# Shaping a minibinder against a DUF2007 protein

The starting design is an 82-residue minibinder that lays its first and third helices against a mostly helical face of its target, a DUF2007 domain-containing protein from Sphingomonadales.

Target sequence: MSLVELGRFNRNEAHIVVARLEADGIPAIAFDGETSIGEGSWFLIPVRVMVDEDDLDDARAALA

Starting binder: QKKLSSEAQLIALKNGQLALKDTIKEAKKALAAAGDDDDGEIKQIIEFFASIDFSGMSNKELADFYKNNWRPILKIMKLVQQ

A model of the two together, with the target as the first chain:
């Protein structure tokens, strides 16, 4: 199983996206991204939503 | 096989519910700040969602809600993005 990044979302959106995918039985994981402080990106808290590579097309269809 | 426990699915559904309640609150604030000039569709969606008691939904009802209302949910999320 290989996890791939579906997209990046703010915190609330990530939870809603994961819930939508899980409602269809598509497993998804929300990772809080590590943001390097000192490069001018310190206010970004993008959450990466990861899915199985084999589920990526189905996940994208669910979110369309 | 990729194995997810039923607990992980249930947690995800509940986390989404809490995030959606927060998002509805933020959408109401954004609508009030923009004034009353919209076409009314997003206002109707927000009022409908605000009337829902999500805490009373079973896990199946909640899963069905996400699936059946995904397009309105997307519109609310886009409104809150600034």
């Amino acid at each position: 199983m290989s996890l791939v990044e579906l997209g990046r979302f703010n915190r609330n959106e990530a939870h809603i996206v994961v819930a939508r995918l899980e409602a269809d039985g598509i497993p998804a994981i929300a990772f809080d991204g590590e943001t390097s402080i000192g490069e001018g990106s310190w206010f970004l808290i993008p959450v990466r939503v990861m899915v199985d590579e084999d589920d990526l097309d189905d996940a994208r269809a669910a979110l369309a | 096989q990729k194995k997810l426990s039923s607990e992980a699915q249930l947690i995800a559904l509940k986390n989404g519910q809490l995030a959606l309640k927060d998002t509805i609150k933020e959408a109401k604030k954004a609508l009030a700040a923009a004034g009353d000039d919209d076409d009314g569709e997003i206002k109707q969606i927000i009022e409908f969602f605000a009337s829902i008691d999500f805490s009373g939904m079973s896990n199946k009802e909640l899963a069905d809600f996400y699936k059946n209302n995904w397009r309105p949910i997307l519109k609310i999320m886009k409104l809150v993005q600034q």

On binder helix 1, Gln9 and Ala12 meet target Glu22, Leu13 meets target Ala23, and Ala19 and Leu20 lie against target Ile16. On helix 3, binder Tyr66, Lys67 and Trp70 gather around target Arg20, while binder Met77 reaches target Glu13 and Ile16.

All structures and outcomes here come from computation, with nothing measured in the lab. Each trial makes one or more substitutions in the best binder so far, called the reference.

## Helix 1 beside target His15

What does Ala19Lys do in binder helix 1?

Prediction: Predicted affinity decreases. The alanine touches target Asn12, His15 and Ile16, whereas lysine keeps only His15, and other contacts shift along both binder helices. A long, charged side chain seems a poorer fit here than a methyl group.

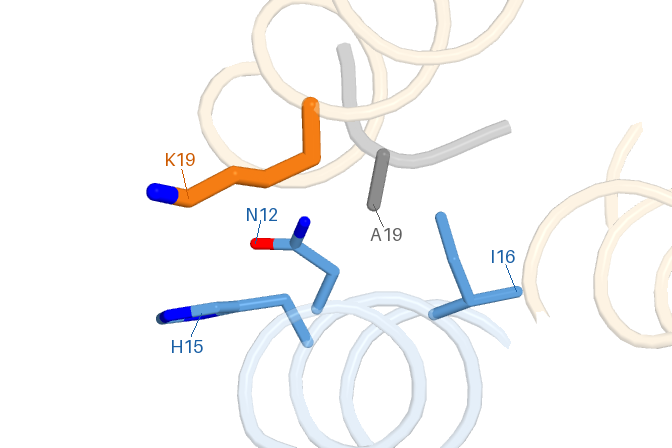
Binder Ala19Lys, with the old side chain in gray, the new one in orange, and target Asn12, His15 and Ile16 in blue. Throughout, dashed lines are the polar contacts of just the one model drawn; some don't hold up in repeat predictions, and the text doesn't count them.

How does Gly16Tyr, one helical turn away, fare?

Prediction: Predicted affinity is much lower. Binder Gly16 only grazes target His15, Ile16 and Ala19, and with tyrosine the binder cannot be placed reliably. Having no side chain probably lets glycine sit close to the target helix, where a ring has no room.

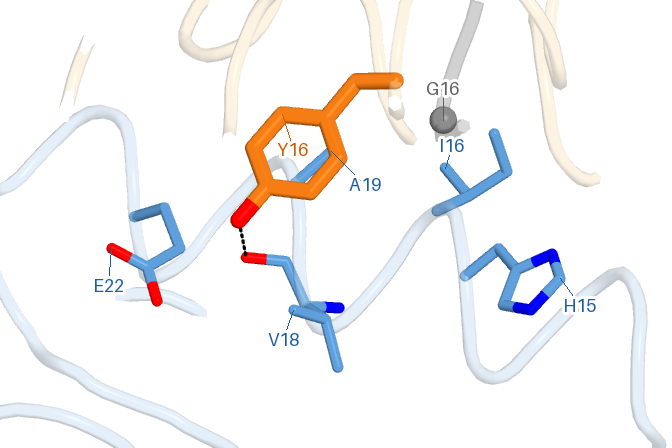
Binder Gly16Tyr with target His15, Ile16, Val18, Ala19 and Glu22.

## Both helices along target Ile16 to Ala23

What happens when Leu20Ile, Tyr66Glu and Gln81Leu come together?

Prediction: Predicted affinity decreases sharply. In the reference, binder Leu20 touches target Ile16, Tyr66 covers target Ala19, Arg20 and Ala23, and loop residue Gln81 skims target Glu13. The variant has no dependable docked structure. Trading an aromatic ring for a charge may uncover that patch, though the three effects cannot be separated.

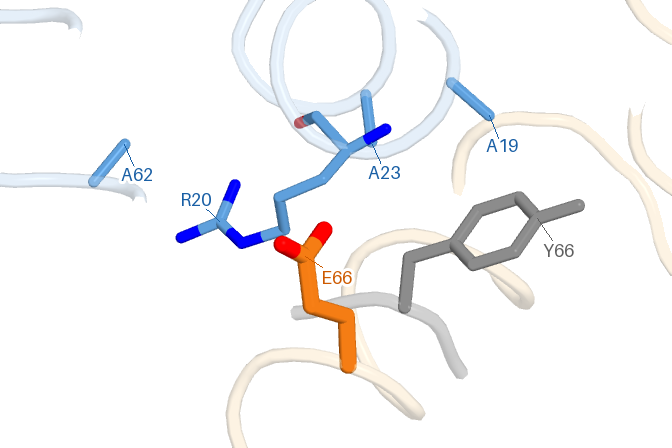
Binder Tyr66Glu, overlaid on the earlier pose, with target Ala19, Arg20, Ala23 and Ala62.

What about Leu4Val, Leu20Tyr and Tyr66Ala?

Prediction: This variant has far lower predicted affinity. Its position on the target is uncertain, leaving only the old contacts as clues. Binder Leu4, in a loop, hardly reaches target Glu22, so the likelier causes are extra bulk beside target Ile16 and the missing ring over target Arg20.

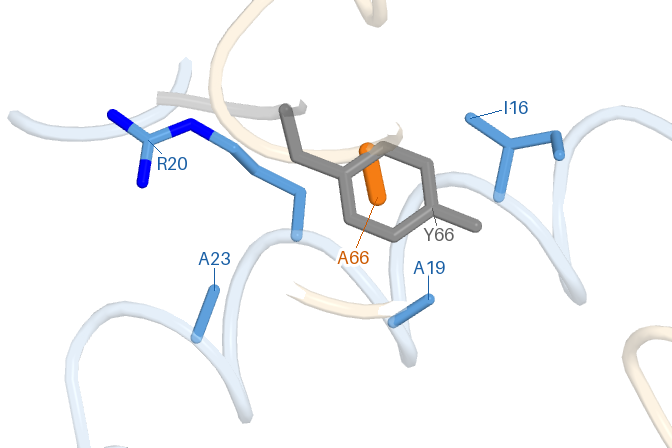
Binder Tyr66Ala with target Ile16, Ala19, Arg20 and Ala23.

How does the binder respond to Leu13Glu, Leu20Lys and Leu74Val?

Prediction: There is a large decrease in predicted affinity, and no clear binding arrangement emerges. The leucines that touched target Ala23 and Ile16 both become charged, while binder Leu74, lightly touching target Leu63 and Ala64, gets shorter. Burying charges against nonpolar side chains is costly and plausibly contributes.

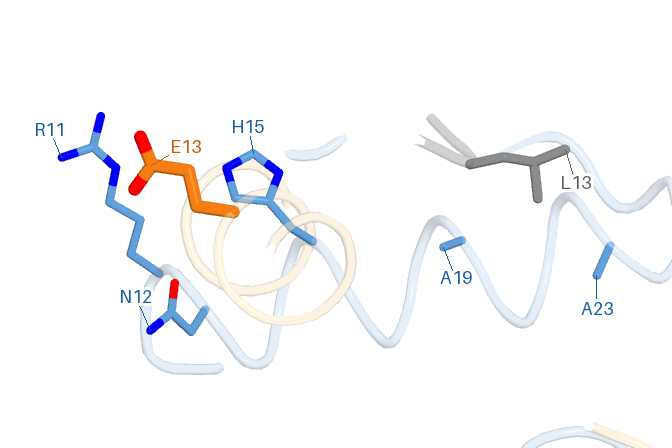
Binder Leu13Glu, overlaid on the earlier pose, with target residues including His15, Ala19 and Ala23.

What does Leu13Phe do by itself?

Prediction: Predicted affinity increases. Leucine reaches only target Ala23, but phenylalanine spans target Ala19, Glu22 and Ala23. Its broad ring probably suits the shallow surface that two alanines leave on a helix.

Elsewhere, binder Asn15 meets target His15, and binder Asp22 and Arg71 gain hydrogen bonds to target Asn12 and the Leu63 backbone, respectively. Some contacts with target Ile16 and Arg20 are lost. This variant becomes the reference.

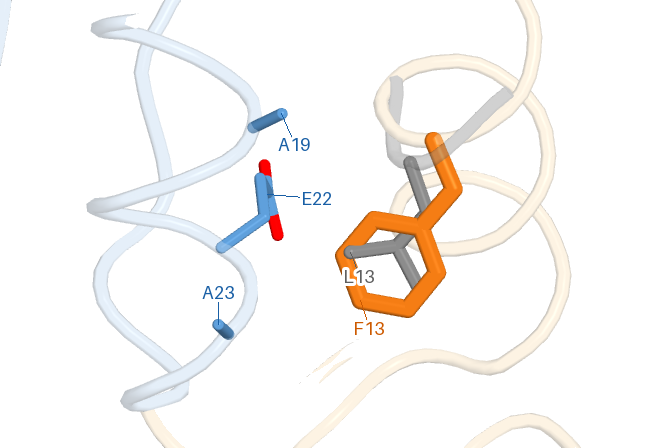
Binder Leu13Phe with target Ala19, Glu22 and Ala23.

What follows from adding Gln1Ser, Ala12Val and Asp22Asn?

Prediction: Predicted affinity is higher. Binder Val12 keeps alanine's contact with target Glu22 and adds target Val18 and Ala19. Nearby, binder Leu4 settles against target Glu22, and binder Gln9 moves its hydrogen bond from that residue's backbone to its side chain.

Binder position 1 has no lasting contact either way, and Asn22 gives up the hydrogen bond to target Asn12. Valine's extra nonpolar surface is thus a plausible explanation, although no variant isolates it. All three substitutions carry forward into the new reference.

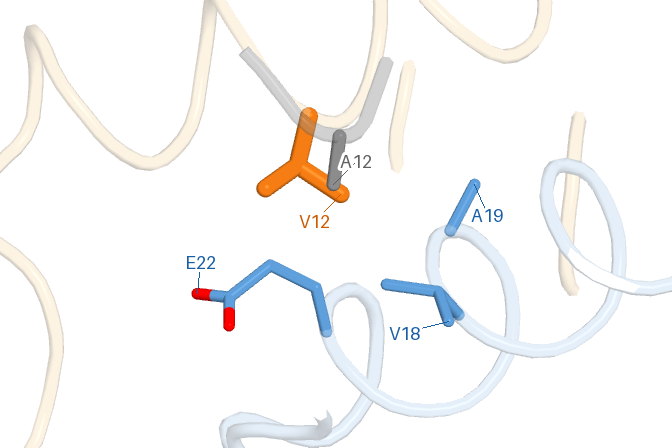
Binder Ala12Val with target Val18, Ala19 and Glu22.

## Around target Ala19, Arg20 and Asp24

What is the effect of Trp70Asn in helix 3?

Prediction: The substitution lowers predicted affinity. Tryptophan rests against target Arg20 and Leu63. Asparagine still touches Arg20 and forms hydrogen bonds to it and to the target Ala62 backbone, but no longer reaches Leu63. Binder Lys67 also loses its salt bridge to target Asp24, and binder Arg71 its bond to the Leu63 backbone. The new hydrogen bonds apparently do not repay these losses.

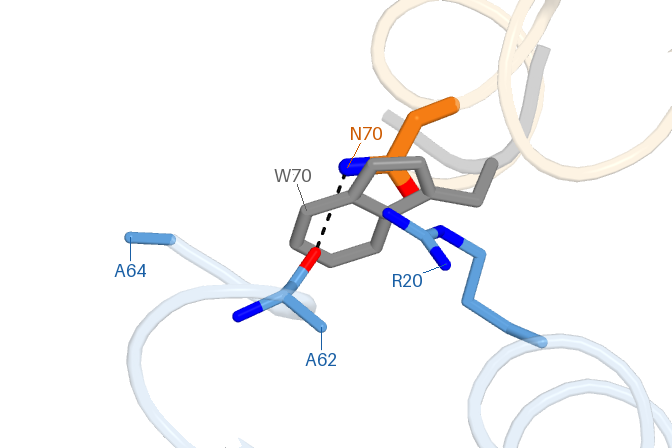
Binder Trp70Asn, with the old binder overlaid on the new pose, beside target Arg20, Ala62 and Ala64.

How do Phe13Trp, Tyr66Asp and Lys67Gln work together?

Prediction: Predicted affinity falls steeply, and the modelled complex is unreliable. In the reference, binder Phe13 and Tyr66 share target Ala19, while Lys67 pairs with target Asp24. The variant enlarges one ring, replaces the other with an acid and removes the positive charge. Any of these could matter.

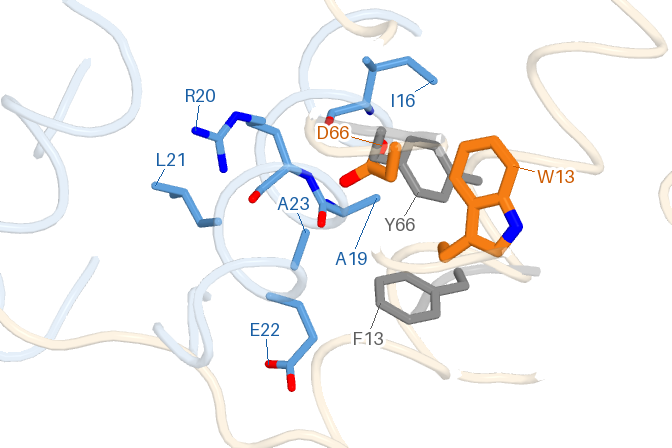
Binder Tyr66Asp and Phe13Trp, overlaid on the earlier pose, with target residues including Ala19, Arg20, Glu22 and Ala23.

What do Val12Met, Gly16Val and Ala19Tyr do along binder helix 1?

Prediction: Predicted affinity is far lower. Methionine keeps the partners of Val12, binder Val16 presses against target His15 and Ala19, and binder Tyr19 keeps target His15 but loses Asn12. Farther along, binder Gln9, Phe13 and Lys67 lose packing against target Glu22, Ala23 and Asp24, respectively. The added bulk may wedge the helices apart, in keeping with the earlier trials at binder positions 16 and 19.

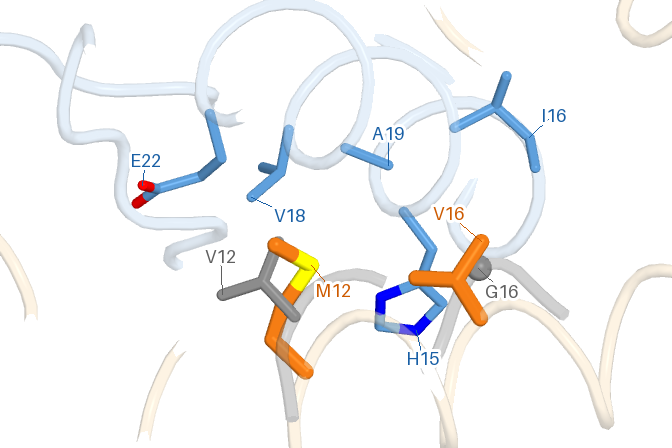
Binder Val12Met and Gly16Val with target His15, Ile16, Val18, Ala19 and Glu22.

What happens with Lys67Ile alone?

Prediction: Predicted affinity decreases greatly. The lysine lies along target Arg20, Ala23 and Asp24 and ends in a salt bridge with Asp24. With isoleucine, the binder finds no convincing placement. A shorter, branched, uncharged side chain probably sacrifices both the fit and the charge pairing.

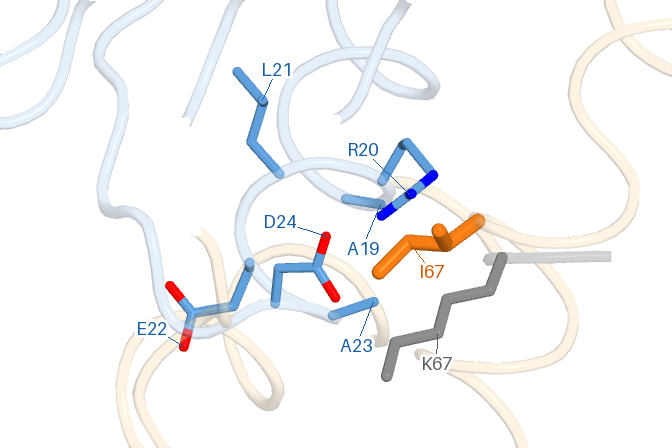
Binder Lys67Ile, overlaid on the earlier pose, with target residues including Arg20, Ala23 and Asp24.

## Helix 3 and the binder's N-terminal loop

Where do Lys3Arg, Tyr66Glu and Lys78Asp lead?

Prediction: They give much lower predicted affinity, with no trustworthy model of the complex. Binder Lys3 only brushes target Gly25 and Pro27, and arginine preserves its charge. The other substitutions look more disruptive: one puts an acid where tyrosine covered target Ala19, and the other replaces a salt bridge to target Glu13 with possible repulsion.

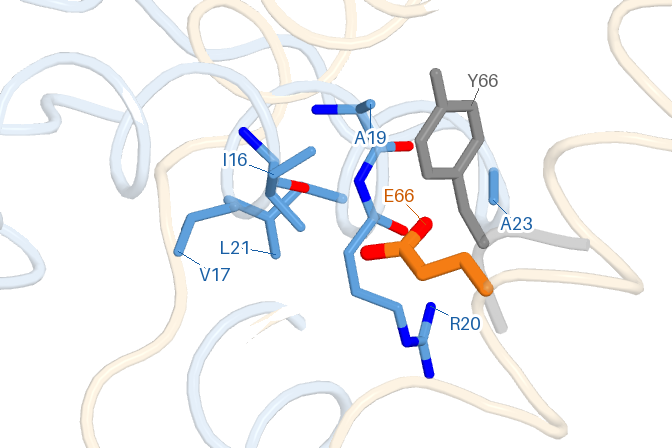
Binder Tyr66Glu, overlaid on the earlier pose, with target residues including Ile16, Ala19, Arg20 and Ala23.

How does helix 3 take Lys67Trp, Trp70Glu and Leu74Ser?

Prediction: Predicted affinity drops by a wide margin, and the binder's placement becomes uncertain. Gone are the lysine paired with target Asp24, the ring against target Arg20 and Leu63, and the leucine against target Glu13 and Ile16. Much of this helix's contact surface changes at once, so no one substitution can be blamed.

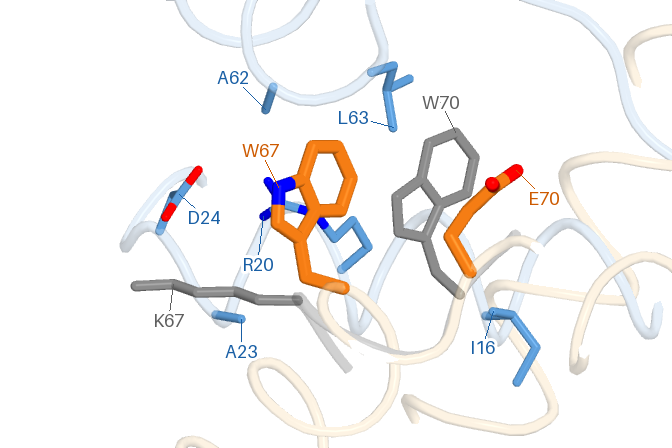
Binder Lys67Trp and Trp70Glu, overlaid on the earlier pose, with target residues including Arg20, Asp24 and Leu63.

What does Ser1Arg do at the tip of the binder?

Prediction: Predicted affinity is lower. Neither residue holds a steady contact with the target, so local contacts do not explain the result. Elsewhere, the model loses the salt bridge to target Asp24 and a hydrogen bond to the target Leu63 backbone, while regaining contacts with target Ile16 and Arg20.

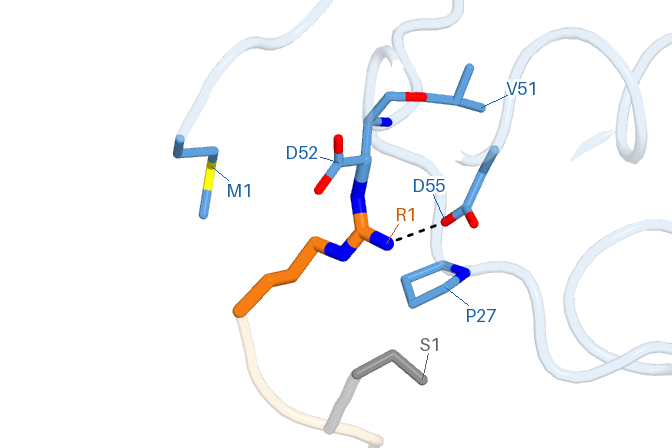
Binder Ser1Arg, with the old binder overlaid on the new pose, and target Met1, Pro27, Val51, Asp52 and Asp55.

What comes of Thr23Ala, Lys67Tyr and Met77Thr?

Prediction: Together they decrease predicted affinity. Binder position 23 stays at the fringe, near target Asn12. Tyr67 only skims target Arg20 and Asp24, with no salt bridge, and Thr77 keeps target Glu13 but loses methionine's reach to Asn12 and Ile16. Binder Arg71 also loses its hydrogen bonds to the target backbone, suggesting that helix 3 sits less snugly.

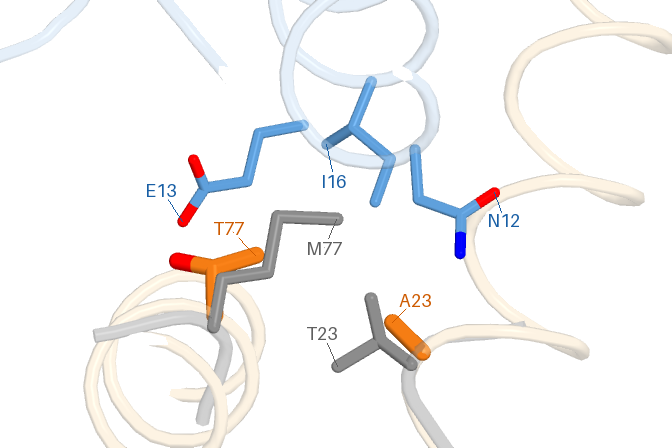
Binder Met77Thr and Thr23Ala, with the old binder overlaid on the new pose, beside target Asn12, Glu13 and Ile16.

How do Phe13Leu, Tyr66Leu and Arg71Lys compare with the reference?

Prediction: Predicted affinity comes out lower. Binder Leu13 keeps target Ala19 and Glu22 but loses Ala23, while Leu66 keeps target Ala19 and adds Arg20. Binder Lys71 bonds to the backbone of target Ala64 alone, where arginine's forked tip also reached Leu63. Undoing Leu13Phe probably contributes, since that substitution helped on its own.

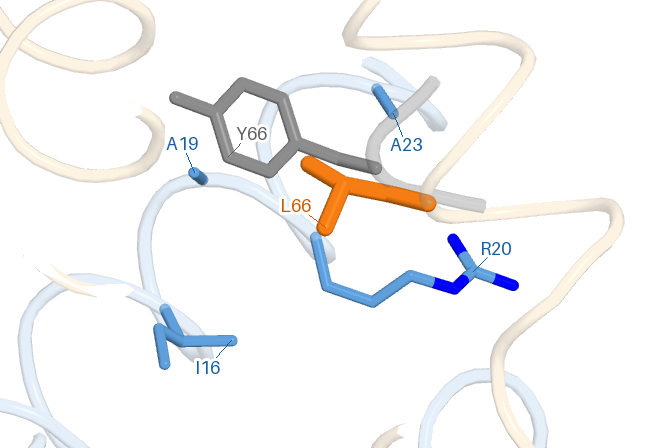
Binder Tyr66Leu with target Ile16, Ala19, Arg20 and Ala23.

## The whole interface

The best design carries Leu13Phe together with Gln1Ser, Ala12Val and Asp22Asn. Its predicted affinity is far higher than that of the starting binder, and its interface is modelled with confidence.

Final binder: SKKLSSEAQLIVFKNGQLALKNTIKEAKKALAAAGDDDDGEIKQIIEFFASIDFSGMSNKELADFYKNNWRPILKIMKLVQQ

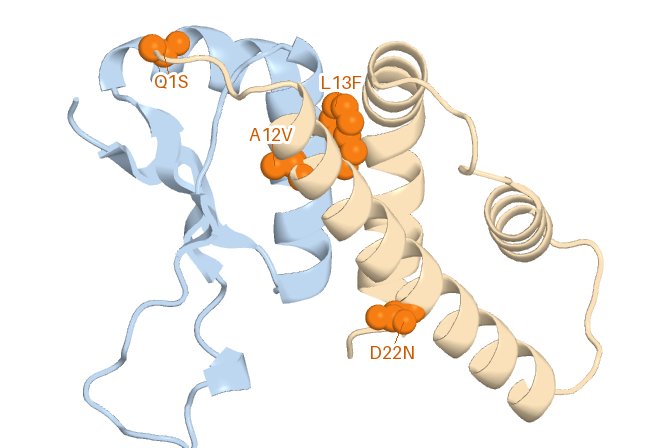
The final complex, with the target in pale blue, the binder in pale orange and side chains that differ from the start as orange spheres.

On binder helix 1, the predictions favor nonpolar cover for target Val18, Ala19, Glu22 and Ala23. Phenylalanine at position 13 has the clearest support, and valine at 12 appears to complement it. Binder positions 16 and 19, facing target His15, do best as glycine and alanine.

On helix 3, they favor lysine at 67 to pair with target Asp24 and tryptophan at 70 to span target Arg20 and Leu63. Combined substitutions suggest, less directly, keeping a bulky, uncharged residue such as tyrosine at 66, arginine at 71 for the target's C-terminal backbone, leucine at 74 and methionine at 77 over target Ile16, and lysine at 78 opposite target Glu13.

The predictions argue against adding bulk where the helices approach closely, placing charges at binder positions 13, 20 or 66, and giving up broad packing or a salt bridge for extra hydrogen bonds.